The target is a thermonuclease family protein from Rhodospirillales, possibly a single domain of it.

Target sequence: MLSLPAQGDVIGDARVLDGDTIDVAGERIRLHGIDAPEKRQTCTVAGVGYDCGKNATRILTGVIDGREVTCKGNKRDRYGRLIAVCYVGDENVNAEMVREGWALAYRRYAKDYVRQESEARAAGSGVWRGEFVEPWVWRRRGRSAH

Starting minibinder, the first reference: NEEIEEIKEEIVEEIIKEAEPKLSEEELEELRKEIEKELEDFLKAFKIKYNLDPLRTFMRLFAKGVKYEFIAKR

Structure prediction before any mutation:
């Protein structure tokens, strides 16, 4: 059992905000080590656009499927979000998002999910099926568009 | 592709059964139509050439997401 509750864990029902952000028990959670397409981000398959941010959000919602979430973490980012690894039962939600190709391994901060990313890329899962801008690049373009 | 349609039908029925305890017959029919529409819209947009195993998992997670969103709005 990799996800047994411990003192200090954040436990409860989740509200999914986007592909790497949830609210649990009054805490805003940033899923550690992954970066999903931004809420409004689009991607392409053979030049045909689709809402990959919306899909990532929906997939995270489906991974959780209304089950109780246990989030483990003790650091906050500059926005006050708890940076955490989250579980439904003994399933690692962060890893599942990467394995399914709906989040990238965020190697700048952690190497935890590089293998899952390699698996998703090899299988052509999620965004790896087509073309996409890395979410961190997408965010920078939005901030510097002026 | 008839294989994709069979997978879609299997998944829709699976999700409808999961939702039966929480929804009326009328709501279940609305949910069925929503899942079918959302999956069909996605599949039509891509003309997908792929390994069926990743697609099956995607469709299941996607449909669970649609179900949850539908229930949460009620």
């Amino acid at each position: 059992m990799l996800s047994l509750p411990a003192q200090g864990d954040v436990i409860g029902d989740a509200r999914v905000l986007d592909g790497d952000t949830i609210d649990v028990a009054g805490e805003r959670i940033r899923l550690h080590g992954i970066d999903a397409p931004e809420k409004r981000q689009t991607c392409t398959v053979a030049g045909v656009g689709y809402d990959c941010g919306k899909n990532a959000t929906r997939i995270l919602t489906g991974v959780i499927d209304g089950r109780e979430v246990t989030c483990k973490g003790n650091k906050r980012d500059r926005y006050g979000r708890l940076i955490a690894v989250c579980y439904v039962g003994d399933e690692n939600v962060n890893a599942e998002m990467v394995r399914e190709g709906w989040a990238l391994a965020y190697r700048r901060y952690a190497k935890d999910y590089v293998r899952q990313e390699s698996e998703a890329r090899a299988a052509g899962s999620g965004v790896w099926r087509g073309e996409f801008v890395e979410p961190w690049v997408w965010r920078r373009r939005g901030r510097s568009a002026h | 592709n008839e294989e994709i349609e069979e997978i879609k039908e299997e998944i829709v029925e699976e999700i409808i059964k999961e939702a039966e305890p929480k929804l009326s017959e009328e709501e279940l029919e609305e949910l069925r139509k929503e899942i079918e529409k959302e999956l069909e819209d996605f599949l039509k947009a891509f003309k997908i050439k792929y390994n069926l195993d990743p697609l099956r998992t995607f469709m299941r997670l996607f449909a669970k997401g649609v179900k949850y969103e539908f229930i949460a709005k009620r």

All structures here are computed, and every verdict on binding is a prediction drawn from them, not a measurement.

Is the E69F design predicted to bind worse than the reference? Yes, far worse. In the reference, E69 on the binder's third helix forms a salt bridge with target R58. Phenylalanine has no charge to offer the arginine, which may explain why the complex can no longer be modelled reliably.

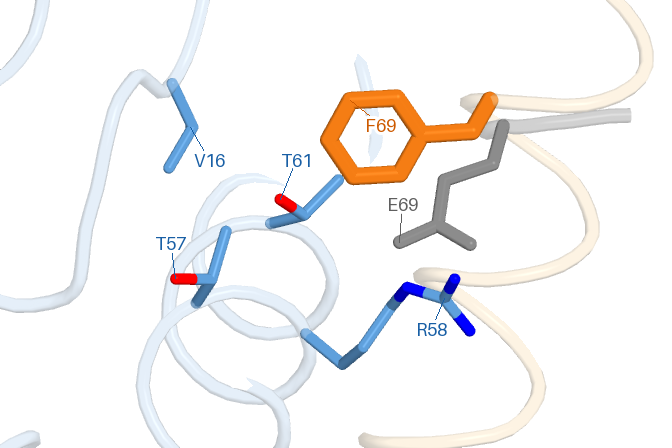
E69F near target T57, R58 and T61, with the old side chain gray, the new one orange and target residues blue. Here and below, any dashes link polar atoms that lie close in one sampled model; the description keeps to bonds found in a majority of the models.

Is F62R expected to give a stronger or weaker binder? Much weaker. The ring of F62, also on the third helix, lies against target R58. Arginine would bring a like charge there, so repulsion is plausible, though no dependable structure emerges to show it.

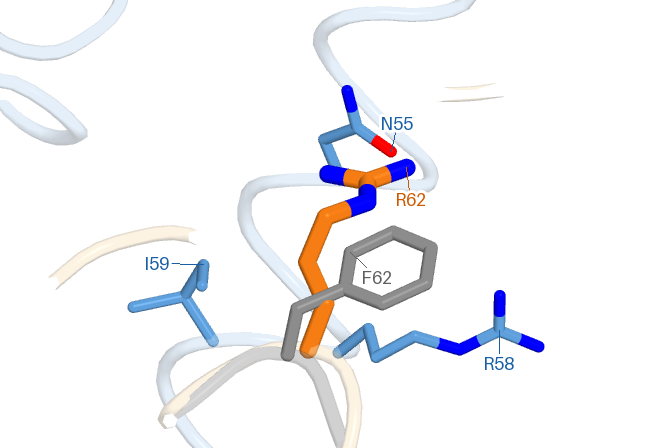
F62R, laid onto the reference pose, with target N55, R58 and I59.

Is modelled complex formation favoured or disfavoured by K67M? Neither; it is about unchanged, and the reference stays. Methionine gives up the third helix's K67 salt bridge to target D65 and makes no lasting contact. Among other shifts, binder Y68 gains a hydrogen bond to the D65 backbone, which may compensate.

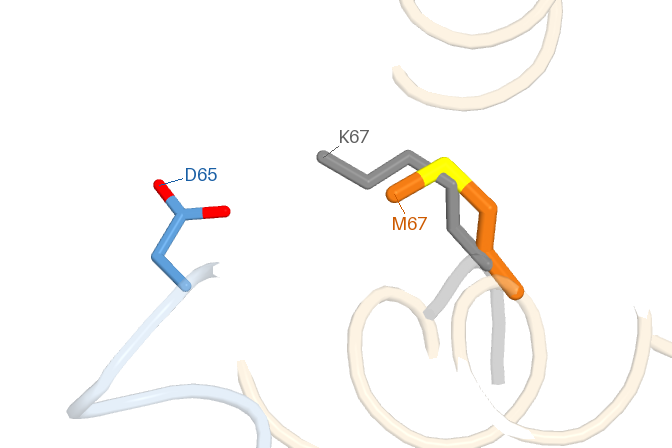
K67M beside target D65.

Is the predicted effect of G65N on affinity enhancing, neutral or detrimental? Strongly detrimental. Binder G65, in the third helix, just grazes target R58, T61 and G62. With asparagine, no convincing complex forms. The helix probably passes too close to the target to leave room for this side chain.

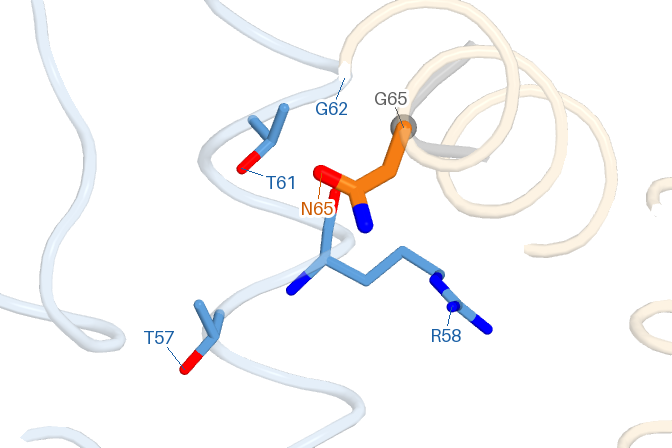
G65N, laid onto the reference pose, with target T57, R58, T61 and G62.

If I48K/F62W were made, would predicted binding suffer? Yes, badly, and the binder's placement becomes uncertain. Binder I48, in a loop, has no regular contact with the target, while F62 rests against target R58. Tryptophan may be too bulky there, or lysine may unsettle the loop; the two effects cannot be separated.

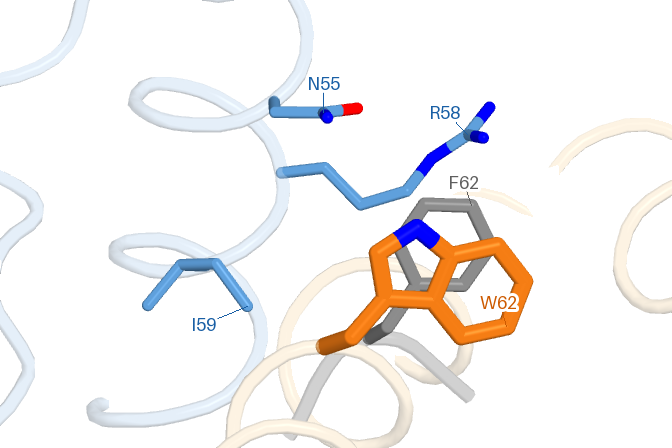
F62W, laid onto the reference pose, with target N55, R58 and I59.

Following K49H/Y50Q, how does the binder compare with the reference? It is predicted to bind better, and becomes the new reference. In the binder's loop, K49 makes a backbone hydrogen bond to target R129 and Y50 leans on the same arginine. Afterwards, H49 lies against R129 and Q50 has no steady partner. Histidine's flat ring may suit the arginine, but neither change can be credited alone.

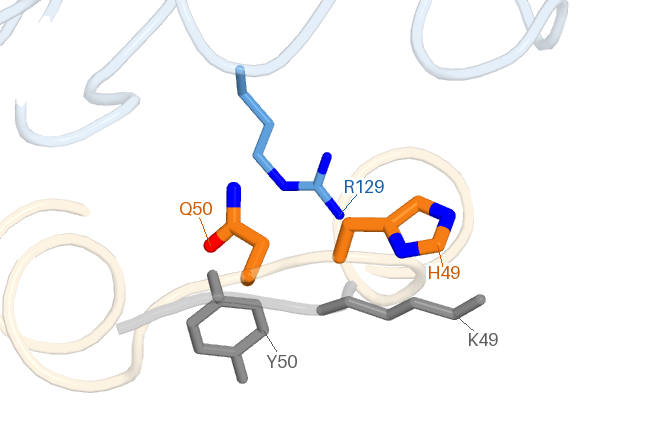
K49H/Y50Q beside target R129.

Is the E18L/F62L design predicted to bind worse than the reference? Yes, far worse, with no trustworthy arrangement of the two chains. E18, on the binder's first helix, sits near the like charge of target D65, so leucine might have brought relief. Any such benefit is hidden, perhaps by the loss of the F62 ring against target R58.

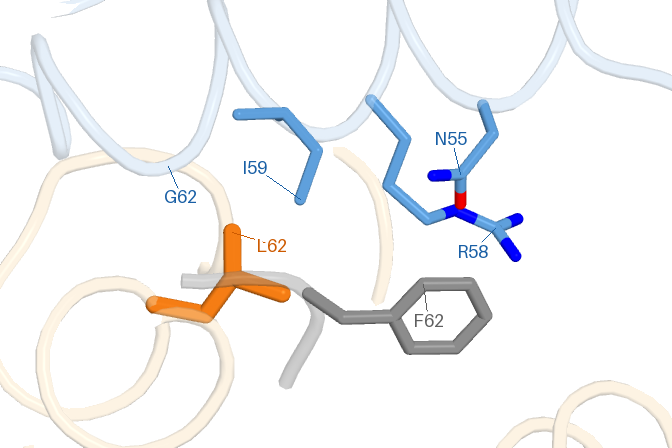
F62L, laid onto the reference pose, with target N55, R58, I59 and G62.

Is P54Q expected to give a stronger or weaker binder? Neither; it is about on par and is not kept. Binder P54, in the third helix, only brushes target A123 and S125. Glutamine hydrogen-bonds to target S125, R129 and the A123 backbone. However, amid other rearrangements, binder F42 loses target Y50 and W102, and F58 trades target I59 for E100. Lost nonpolar contact may cancel the polar gains.

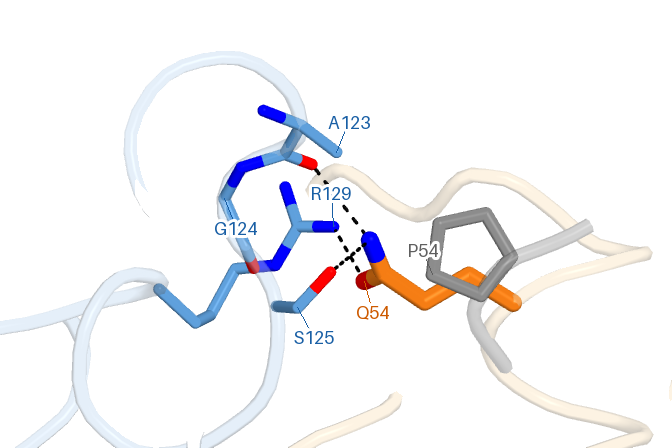
P54Q with target A123, G124, S125 and R129.

Is modelled complex formation favoured or disfavoured by L61D? Heavily disfavoured. L61, on the binder's third helix, nestles against target I59, V63 and E100. Aspartate would put a negative charge beside hydrophobic residues and a glutamate, a likely reason that no credible binding mode is found.

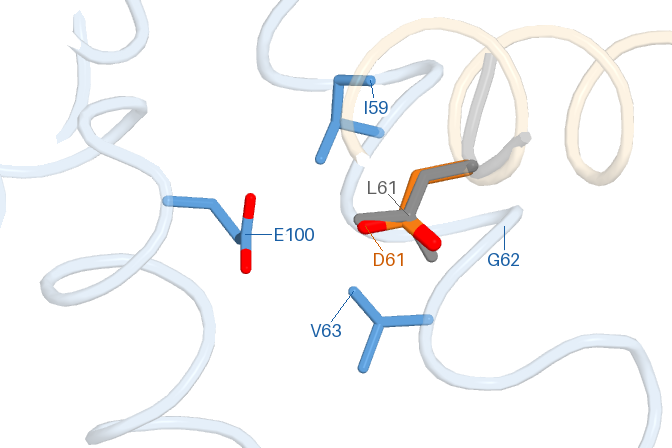
L61D, laid onto the reference pose, with target I59, G62, V63 and E100.

Is the predicted effect of Y68Q on affinity enhancing, neutral or detrimental? Enhancing, and this design becomes the reference. On the third helix, Y68 rests against target T61 and G66. Glutamine keeps T61 and hydrogen-bonds to target D65. Its amide is a good donor for a carboxylate, which seems to outweigh binder F46 losing touch with target W102.

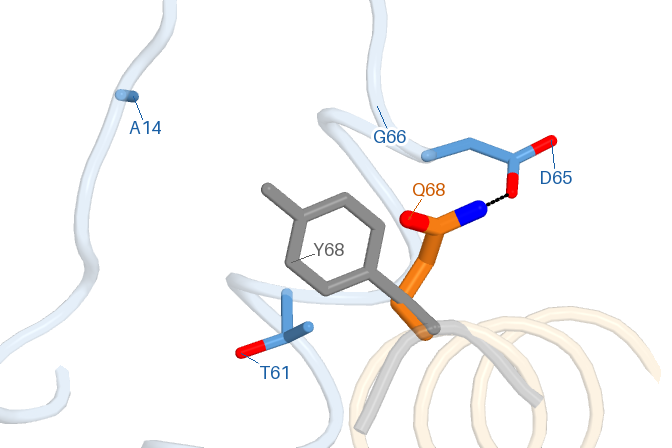
Y68Q with target A14, T61, D65 and G66.

If F46T/K67I were made, would predicted binding suffer? No, it would hold steady, leaving the reference in place. In the binder's loop, F46 touches target V45, Y50 and R129; threonine keeps only R129, but hydrogen-bonds to it. Isoleucine drops the K67 salt bridge to target D65. Binder F42 also trades target N55 for R129, and Q68 leaves target T61. The new R129 contacts may offset the losses.

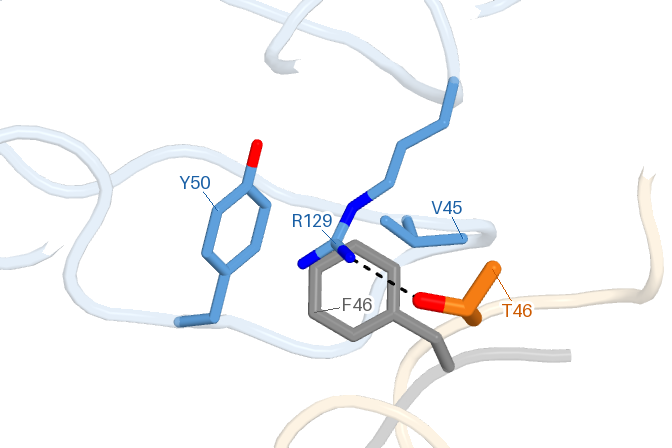
F46T with target V45, Y50 and R129.

Following L61F/K67Q, how does the binder compare with the reference? It is predicted to bind worse. F61 retains leucine's contacts with target I59, V63 and E100 and also reaches E96, while Q67 only skims target D65. Other designs tolerate losing that salt bridge, so suspicion falls on a nonpolar ring beside glutamates, but the pairing leaves the cause open.

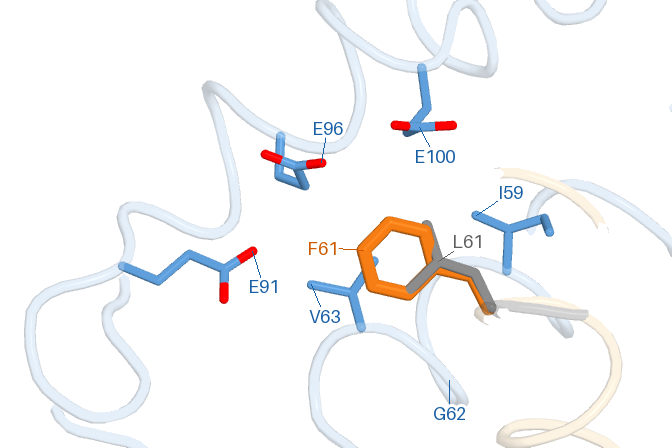
L61F with target I59, G62, V63, E91, E96 and E100.

Is the design with F62L alone predicted to bind worse than the reference? Yes, worse. Leucine still touches target R58, but binder F42 loses target N55. An aromatic face can stack against arginine in a way that leucine cannot, which may account for the drop.

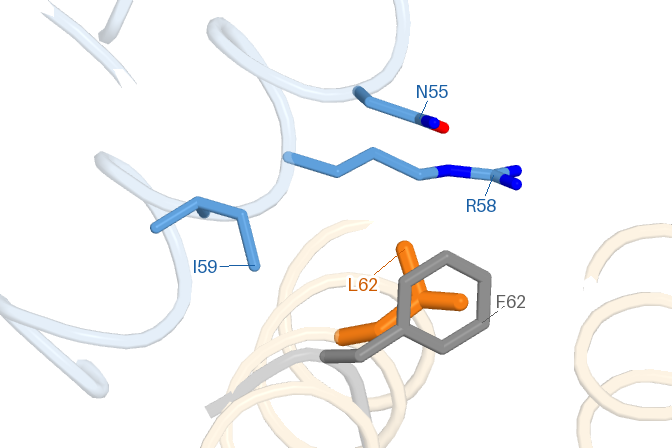
F62L with target N55, R58 and I59.

Is L61Y expected to give a stronger or weaker binder? Neither; it is about level, so leucine stays. Tyrosine preserves the contacts with target I59, V63 and E100 and adds a hydrogen bond to target E96. The site evidently has room for a ring, and the hydroxyl may help it sit among the glutamates.

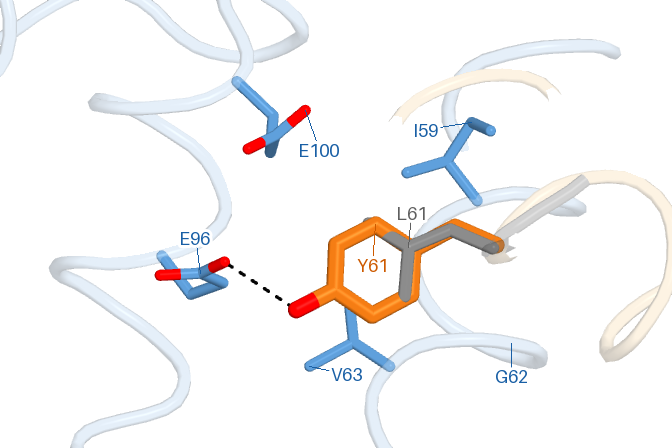
L61Y with target I59, G62, V63, E96 and E100.

Is modelled complex formation favoured or disfavoured by A45V? Favoured, and the change is carried forward. Binder A45, on the second helix, has no consistent target contact, whereas valine reaches the target's own V45 and Y50. Binder F46 also regains target W102, and F62 picks up target N55. The larger hydrophobic side chain appears to fill a gap beside the target's strands.

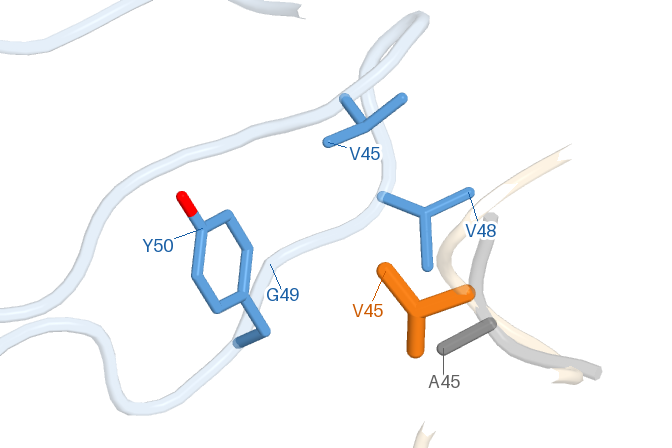
Binder A45V with target V45, V48, G49 and Y50.

Is the predicted effect of K47E/F62L on affinity enhancing, neutral or detrimental? Detrimental. The backbone hydrogen bond from K47, in the binder's loop, to target R129 disappears. L62 keeps target R58 but loses N55, and binder F42 loses target Y50 and N55. F62L alone lowers predicted binding in an earlier design, so the share due to K47E is unclear.

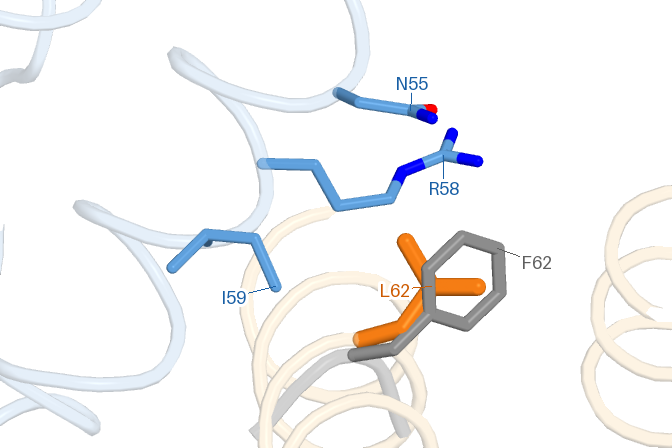
F62L with target N55, R58 and I59.

If E9Q were made, would predicted binding suffer? No, it would stay about the same, and the change is not kept. Neither residue at this first-helix position engages the target. Binder K47 loses its backbone hydrogen bond to target R129, a shift that the local contacts do not explain.

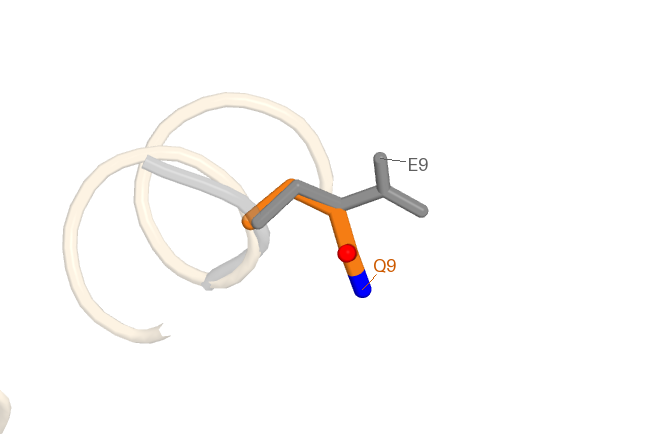
E9Q, with no target residue close enough to be drawn.

The best design overall carries A45V/K49H/Y50Q/Y68Q. It has a confidently modelled interface and is predicted to bind far better than the starting minibinder.

Final sequence: NEEIEEIKEEIVEEIIKEAEPKLSEEELEELRKEIEKELEDFLKVFKIHQNLDPLRTFMRLFAKGVKQEFIAKR

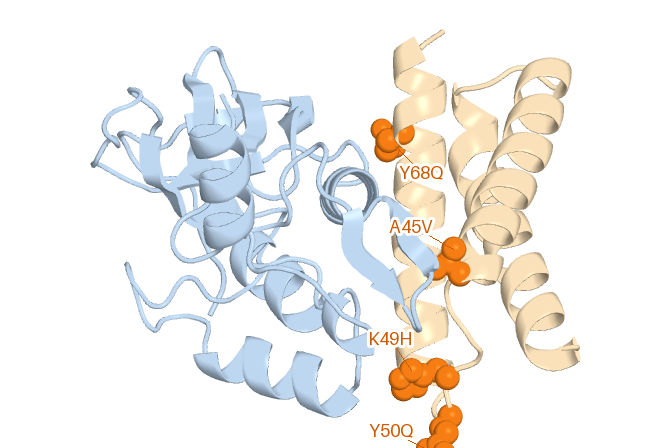
The final complex, with the target pale blue, the binder pale orange and side chains that differ from the start as orange spheres.

For this target, the predictions favor a binder whose third helix fits closely against the target's R58 to D65 stretch. Around target R58, they favor phenylalanine at binder position 62, glycine at 65 and a negative charge at 69. Position 61 suits leucine, or equally tyrosine, against target I59 and V63. Glutamine at 68 supplies a hydrogen bond to target D65, while the salt bridge from 67 appears dispensable.

Toward target V45 and Y50, the predictions favor valine at binder position 45, alongside F42 and F46, though F46 can be replaced in at least one design. Near target R129, they favor the binder pair H49 and Q50.

The changes to avoid are aspartate at 61, arginine, leucine and possibly tryptophan at 62, asparagine at 65 and phenylalanine at 69. Extra hydrogen bonds alone, as from Q54 or Y61, do not guarantee a predicted gain.